The target was a group 2 Ig domain protein from Moritella viscosa, possibly represented here by a single domain. Its site combined a largely polar face of strands and loops with the end of the chain.

Target sequence: MRKIIILCSLIILGCNDDSSTKSVEAKDILSIKITHENIAGSPTAKIASDSSLLFNAIAYYKNNSKMDITKEVNWVTSDPAVATVSKTGLAKGITEGITTIMAKYGAIDSNGISLSVTGLPRFH

The starting design was an 86-residue helical minibinder: SASAVRSFFRYLDEQLRTTERNAVGLPPDQLEELLRAQRESSRNLFEHFAREQREEGASEEALRRVKPEFRRRVREAFARIRRAAQ

Backbone model:
Amino acid sequence: MRKIIILCSLIILGCNDDSSTKSVEAKDILSIKITHENIAGSPTAKIASDSSLLFNAIAYYKNNSKMDITKEVNWVTSDPAVATVSKTGLAKGITEGITTIMAKYGAIDSNGISLSVTGLPRFH
Amino acid sequence: SASAVRSFFRYLDEQLRTTERNAVGLPPDQLEELLRAQRESSRNLFEHFAREQREEGASEEALRRVKPEFRRRVREAFARIRRAAQ
Repeated sequence: MRKIIILCSLIILGCNDDSSTKSVEAKDILSIKITHENIAGSPTAKIASDSSLLFNAIAYYKNNSKMDITKEVNWVTSDPAVATVSKTGLAKGITEGITTIMAKYGAIDSNGISLSVTGLPRFH
Repeated sequence: SASAVRSFFRYLDEQLRTTERNAVGLPPDQLEELLRAQRESSRNLFEHFAREQREEGASEEALRRVKPEFRRRVREAFARIRRAAQ
């Protein structure tokens, strides 16, 4: 994931300005929505222990634009004994239970997703 | 039993298909993290299955016949997952 920096560019003869990098400004963000498996709108998810689920974080800006900020947010689990979540949004089930996954960026918190972790099935 | 083997592979295949969907468009570093997690999960799942079958009296010979198919499905799925990310 790439940070985005908005630079005020000054173009002068004989001068090159590389503006390929941008930073995300938290004050311009209205909301952050996290999703999983690219399925919008579901407030819940379920995985078995030792299974993984990828979350994405989308920032919605005051100017109606949006941006994927999955690698920029702080990923949080309410109960890391139930499931962990990496810096890249990859959740891993640990122990049977329920936890809430959220993303935080500056003063903005995302929606919460209720992640239910189950035991492995019996095969018969 | 044959029923347990079919059930195990159905479950494994569903996990692998989910990972394939999650891999679409992933940059290389995220893809490798996802694949490491899936490899560990698949291994643990097979060990869990094998443990259950031994408790029900399955021979090591019976389990030896299942393991090559397990390894083949994981290997083929990983190839598909890598292609999905491109």

All structures and binding effects were computed, and none was tested experimentally. Each candidate carried substitutions in the binder and was compared with the parent sequence, the best design up to that point.

## Candidate 1

In p.Asp29Gln + p.Glu33Asp + p.Phe49Tyr, all three substitutions fell in helix 2. Asp29 had formed a salt bridge with target Lys71, Glu33 had hydrogen-bonded to Ser86 and Thr88, and Phe49 had rested against Phe123. Computed binding went down. Tyr49 kept its contact, but neutral Gln29 and shorter Asp33 scarcely met the target, suggesting that charge and reach mattered.

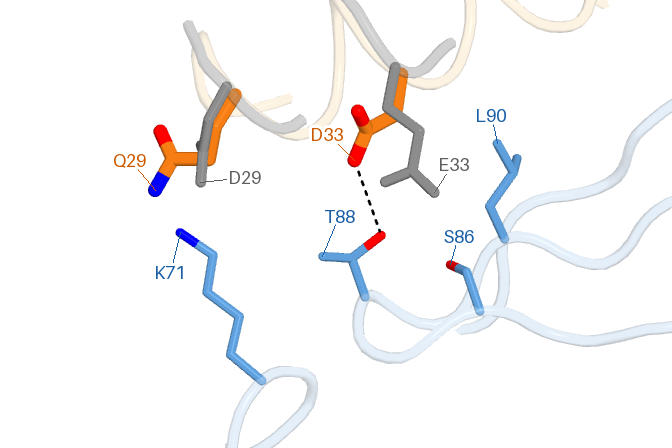
The p.Asp29Gln + p.Glu33Asp substitutions near target Lys71, Ser86, Thr88 and Leu90, with old side chains gray, new ones orange and target residues blue. Only one of the repeated predictions is pictured each time, with dashes for its possible hydrogen bonds; a bond that most other predictions lack is treated as absent in the text.

## Candidate 2

The pair p.Asn22His + p.Leu26Glu replaced helix 1 and loop residues that lay against target Leu54. The modelled interface deteriorated sharply. Both newcomers hydrogen-bonded to target Thr88, and Glu26 paired with Lys71, but the binder shifted. The polar bonds of its Asp29 and Glu33 disappeared, probably outweighing the gains.

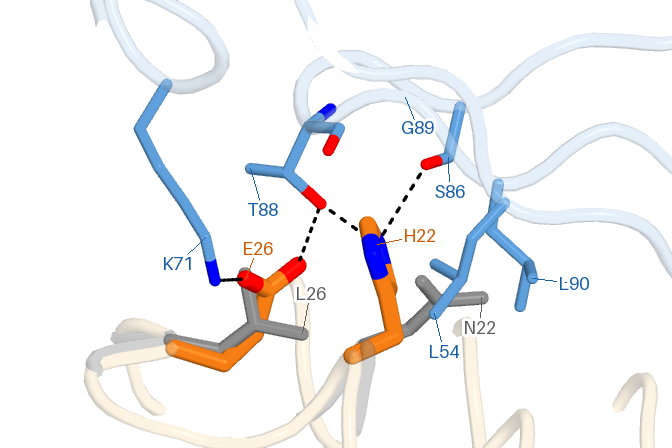
The p.Asn22His + p.Leu26Glu substitutions near target Leu54, Lys71 and Thr88, with the old binder superimposed on the new pose.

## Candidate 3

Before p.Ser7Gln + p.Thr18Ser + p.Glu52Gln, Ser7 in helix 1 had grazed target Phe123 and His124, Thr18 had grazed Glu37, and Glu52 in helix 2 had paired with Arg122. Predicted affinity increased, and this became the parent sequence. Gln7 packed against Phe123 and His124 and hydrogen-bonded to the latter's backbone. Gln52 gave up the salt bridge but added packing against Phe123, while Ser18 made no steady contact. Closer enclosure of the target's tail plausibly helped, although no substitution was isolated.

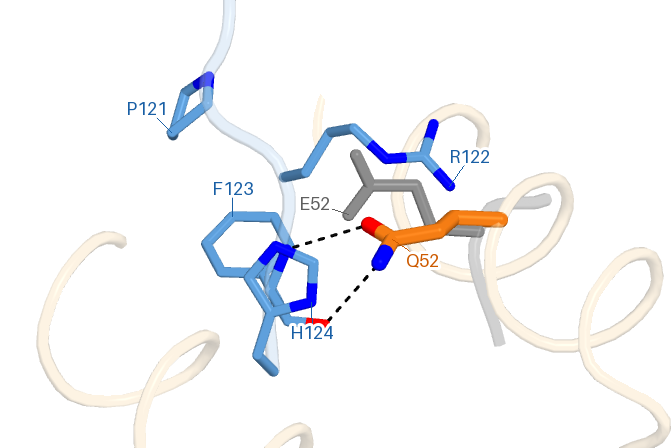
The p.Glu52Gln substitution beside target Arg122 and Phe123.

## Candidate 4

Alone, p.Asn22Gln lengthened a residue that touched target Leu54 and hydrogen-bonded to its backbone. The candidate was predicted to bind better and was carried forward. Gln22 kept that bond, and binder Ser41 regained one to the backbone of target Asp50. The extra methylene may have eased the fit, though the contacts did not clearly explain the gain.

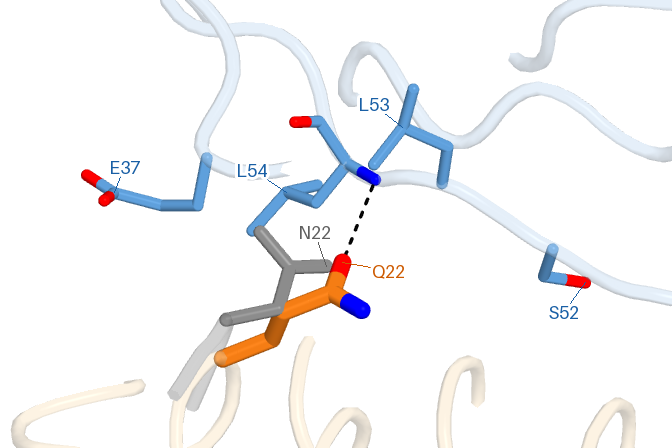
The p.Asn22Gln substitution near target Glu37, Leu53 and Leu54.

## Candidate 5

With p.Leu26Phe + p.Glu33Ser + p.Glu56Ile, the binder changed at its contacts with target Leu54, the Ser86/Thr88/Leu90 patch and Arg122, respectively. It was a much poorer predicted binder. Phe26 still met Leu54, but Ser33 made neither hydrogen bond and Ile56 could not form the salt bridge. Losing both carboxylates was the likely cost.

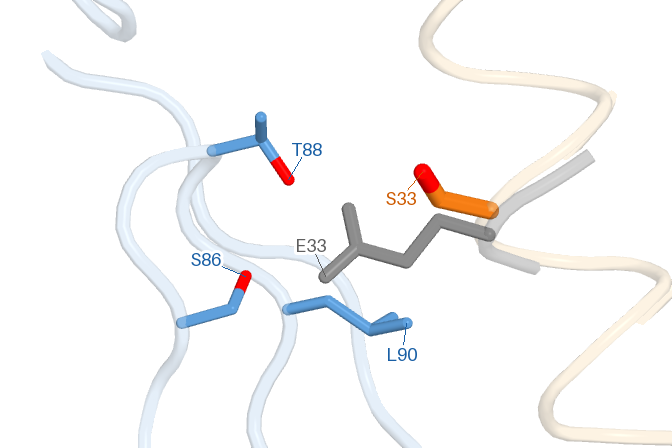
The p.Glu33Ser substitution opposite target Ser86, Thr88 and Leu90.

## Candidate 6

The combination p.Gln7Ala + p.Leu45Glu + p.Gln52Lys altered three residues surrounding target Phe123. Predicted affinity decreased. Ala7 still touched that ring but lost His124, and Glu45 bonded to target Ser51 instead. Lys52 had no stable partner, perhaps because Arg122 repelled it.

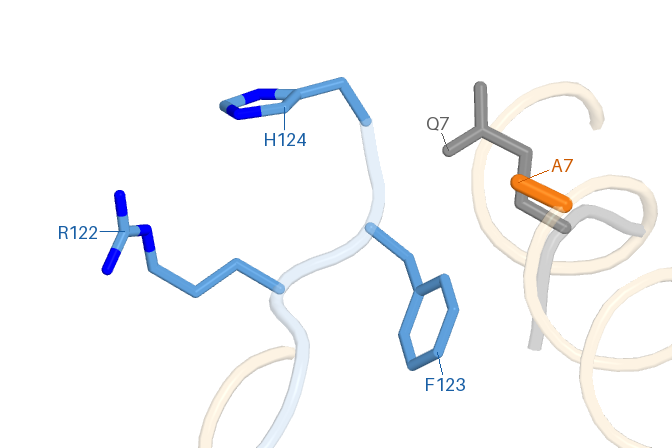
The p.Gln7Ala substitution beside target Phe123 and His124.

## Candidate 7

In p.Gln7Glu + p.Gln22Asn + p.Gln52Glu, the outgoing glutamines had bonded to the target backbone at His124, Leu54 and Phe123, respectively. This candidate was predicted to bind worse. Glu7 preserved its contacts, and Glu52 traded Phe123 packing for an Arg122 salt bridge. Asn22 lost its backbone bond, one possible contributor.

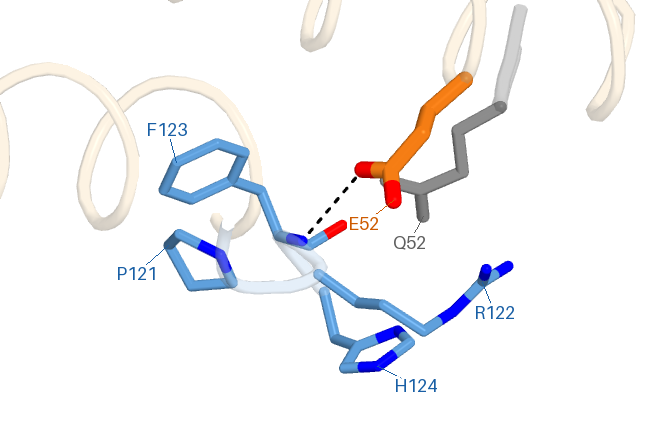
The p.Gln52Glu substitution near target Arg122 and Phe123.

## Candidate 8

Next, p.Ala4Leu enlarged a helix 1 residue lying against target Phe123 and His124. Computed binding was essentially unchanged, and Ala4 stayed. Leu4 met only His124, and binder Leu45 lost Phe123, so the added bulk apparently bought nothing.

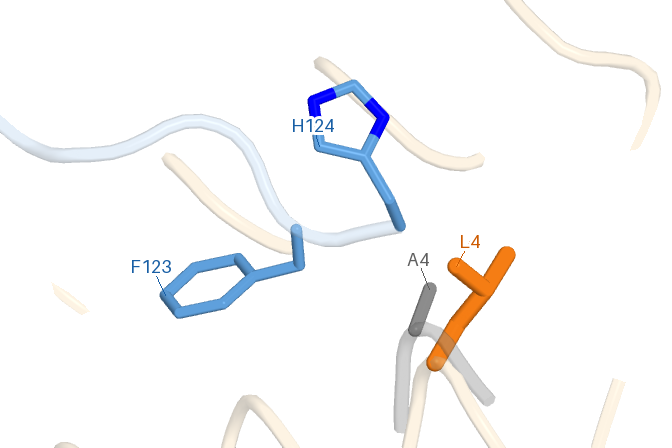
The p.Ala4Leu substitution beside target Phe123 and His124.

## Candidate 9

The set p.Ala4Gly + p.Phe8Val + p.Gln22Arg changed two neighbors of target Phe123 and the partner of the Leu54 backbone. Computed binding went down steeply. Gly4 hardly reached the tail, Val8 offered Phe123 a smaller surface, and Arg22 left Leu54 for target Glu37 and Ser52. Reduced packing, a more flexible helix or the redirected side chain could each have contributed.

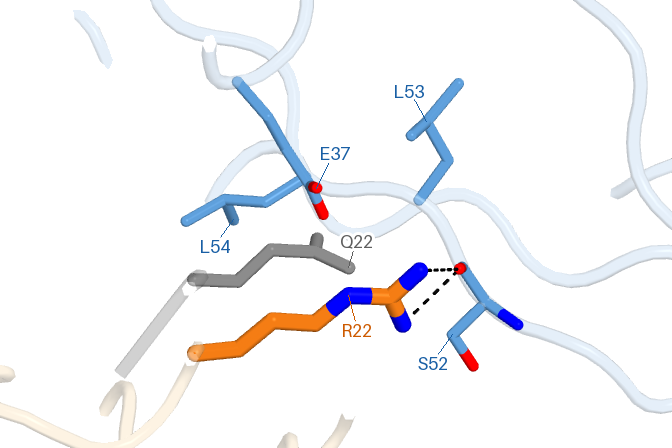
The p.Gln22Arg substitution near target Glu37, Ser52 and Leu54.

## Candidate 10

The pair p.Gln22Asn + p.Gln52Glu revisited the residues bonded to the backbones of target Leu54 and Phe123. The modelled interface deteriorated. Asn22 barely reached the target, while Glu52 kept its hydrogen bond without packing against Phe123 or forming a salt bridge. Both sites seemed less snug.

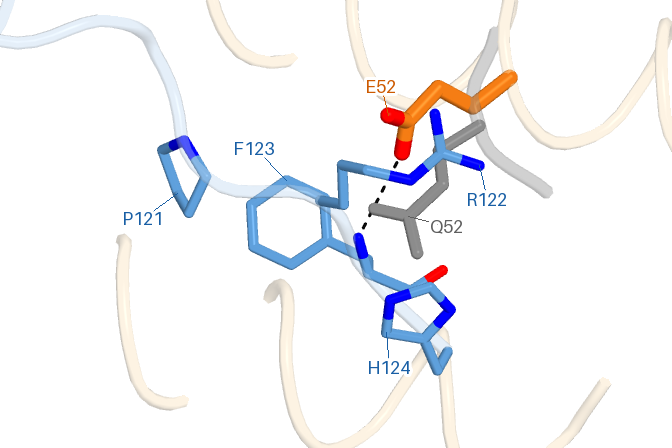
The p.Gln52Glu substitution alongside target Pro121 through His124.

## Candidate 11

In p.Gln22Asn + p.Gln52Glu + p.Glu55Asp, the same pair was joined by a change at Glu55, which had only brushed target Arg122. The result was a poorer predicted binder. Asp55 made no lasting contact, yet Asn22 bonded to Leu54 and Glu52 paired with Arg122. Those bonds were evidently insufficient, possibly because binder Gln7 lost its packing against the tail.

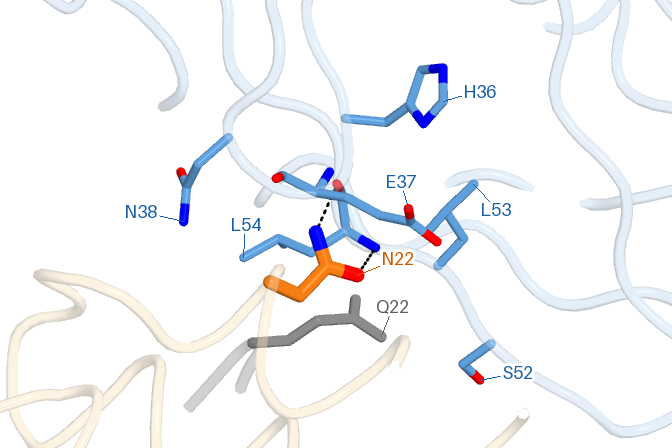
The p.Gln22Asn substitution near target Glu37 and Leu54.

## Candidate 12

With p.Ser41His, a ring replaced the helix 2 hydroxyl bonded to the backbone of target Asp50. Predicted affinity held about level, and the parent sequence stood. His41 packed against Asp50 and bonded to Ser51, apparently an even exchange.

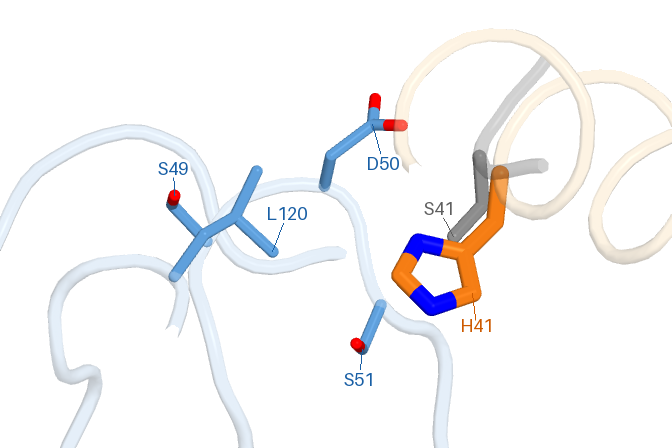
The p.Ser41His substitution beside target Asp50 and Ser51.

## Candidate 13

The substitution p.His48Phe concerned a helix 2 residue that touched target Leu120 and bonded to the Pro121 backbone. Computed binding hardly moved, so His48 remained. Phe48 packed against Leu120 and Phe123, perhaps compensating for the lost hydrogen bond.

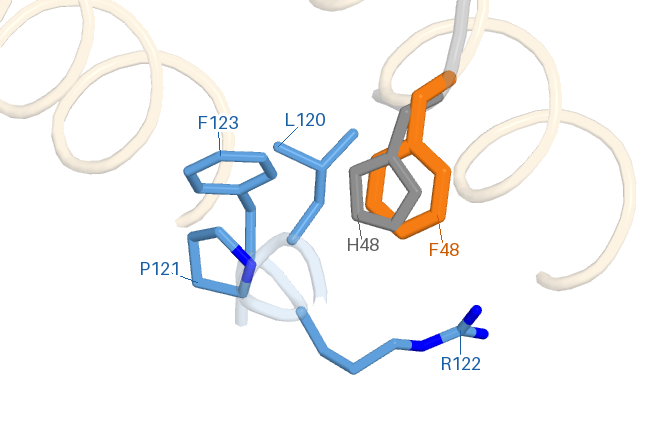
The p.His48Phe substitution near target Leu120, Pro121 and Phe123.

## Candidate 14

In p.Ser3Arg + p.Phe46Trp, Ser3 had bonded to the backbone of target His124, whereas Phe46 had no steady target contact. The candidate was predicted to bind about as well and was not retained. Arg3 lay against His124 and Trp46 stayed off the interface, suggesting tolerance at both positions.

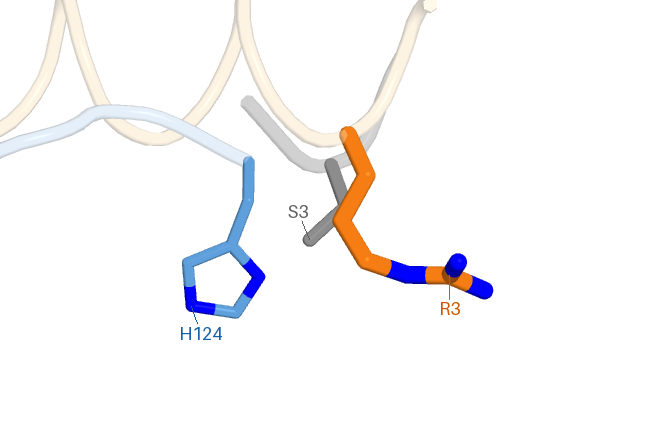
The p.Ser3Arg substitution beside target His124.

## Candidate 15

The pair p.Glu40Trp + p.Ser41Gln replaced the partners of target Lys92 and the Asp50 backbone. The modelled interface was comparable, and neither substitution was kept. Trp40 covered Asp50 and Lys92, and Gln41 bonded to Ser51, which may have offset the lost salt bridge and backbone bond.

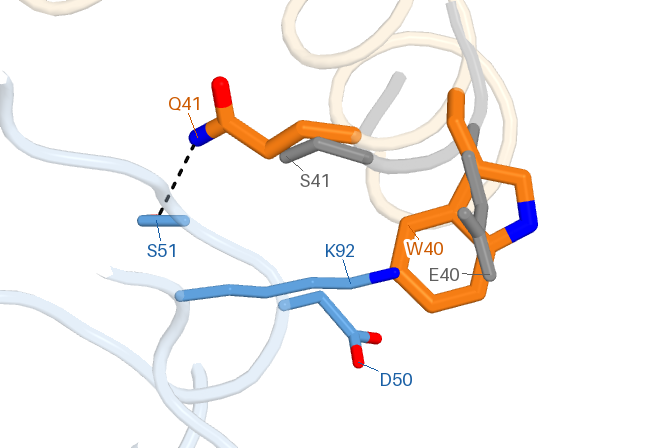
The p.Glu40Trp + p.Ser41Gln substitutions near target Asp50, Ser51 and Lys92.

## Candidate 16

Before p.Gln15Glu + p.Ser42Asp, Gln15 in helix 1 only skimmed target Ser51, and Ser42 in helix 2 had no steady contact. The modelled interface improved, giving a new parent sequence. Glu15 hydrogen-bonded to Ser51, and binder Gln22 gained packing against Leu53. A carboxylate plausibly made a better acceptor for the serine hydroxyl, although an indirect contribution from Asp42, still off the interface, could not be excluded.

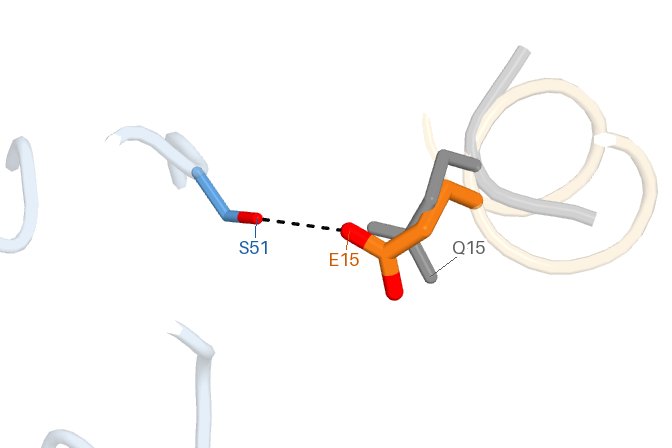
The p.Gln15Glu substitution beside target Ser51.

## Candidate 17

On its own, p.Gln22Asn shortened a residue that now touched target Glu37 and Leu53 and bonded to the Leu54 backbone. Predicted affinity decreased greatly, and Gln22 was kept. Asn22 touched Glu37 and Leu54 but lost Leu53 and the hydrogen bond. Asparagine had made that bond in some earlier models, so glutamine's length probably allowed a more dependable fit.

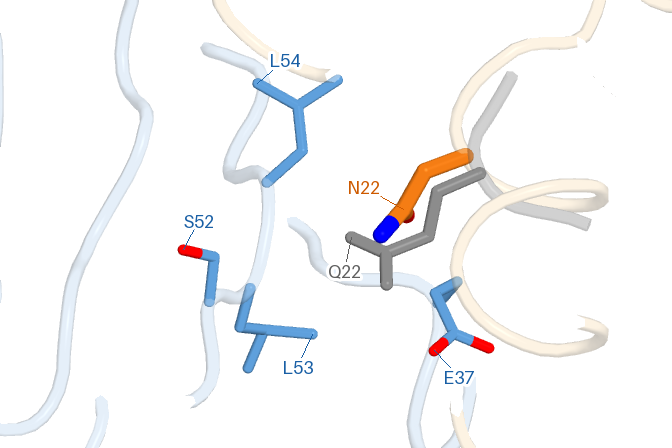
The p.Gln22Asn substitution opposite target Glu37, Leu53 and Leu54.

## The resulting design

Candidate 16 was best overall, with a confidently modelled interface and far better predicted binding than the starting design. It carried p.Ser7Gln + p.Gln15Glu + p.Thr18Ser + p.Asn22Gln + p.Ser42Asp + p.Glu52Gln.

Final sequence: SASAVRQFFRYLDEELRSTERQAVGLPPDQLEELLRAQRESDRNLFEHFARQQREEGASEEALRRVKPEFRRRVREAFARIRRAAQ

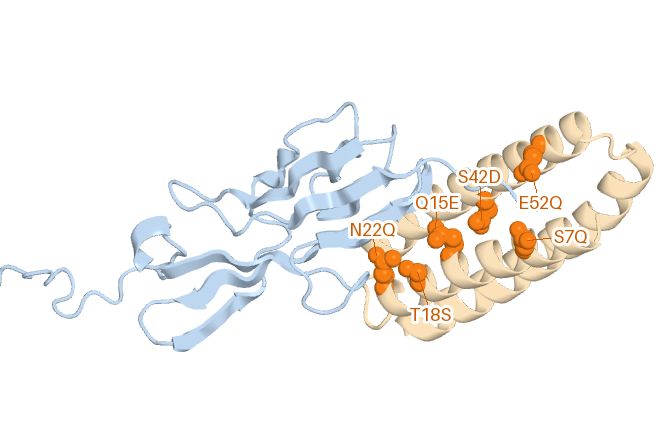
The final complex, with the target pale blue, the binder pale orange and side chains that differ from the start shown as orange spheres.

The predictions favored enclosing target Phe123 with the binder's nonpolar and aromatic residues at 4, 8, 11, 45 and 49, flanked by glutamines at 7 and 52 that bonded to the tail's backbone. The clearest single preference was glutamine over asparagine at binder position 22, facing target Leu53 and Leu54, with Leu26 alongside. Evidence from combined substitutions also favored binder carboxylates at 15 for target Ser51, at 29 for Lys71, at 33 for Ser86 and Thr88, and at 56 for Arg122.

The larger side chains tried at binder positions 3, 4, 40, 41, 46 and 48 brought no predicted gain. The models argued against shortening residues 22 or 33, thinning the packing around target Phe123, placing lysine at binder position 52 near target Arg122, or adding contacts that displaced the existing polar network.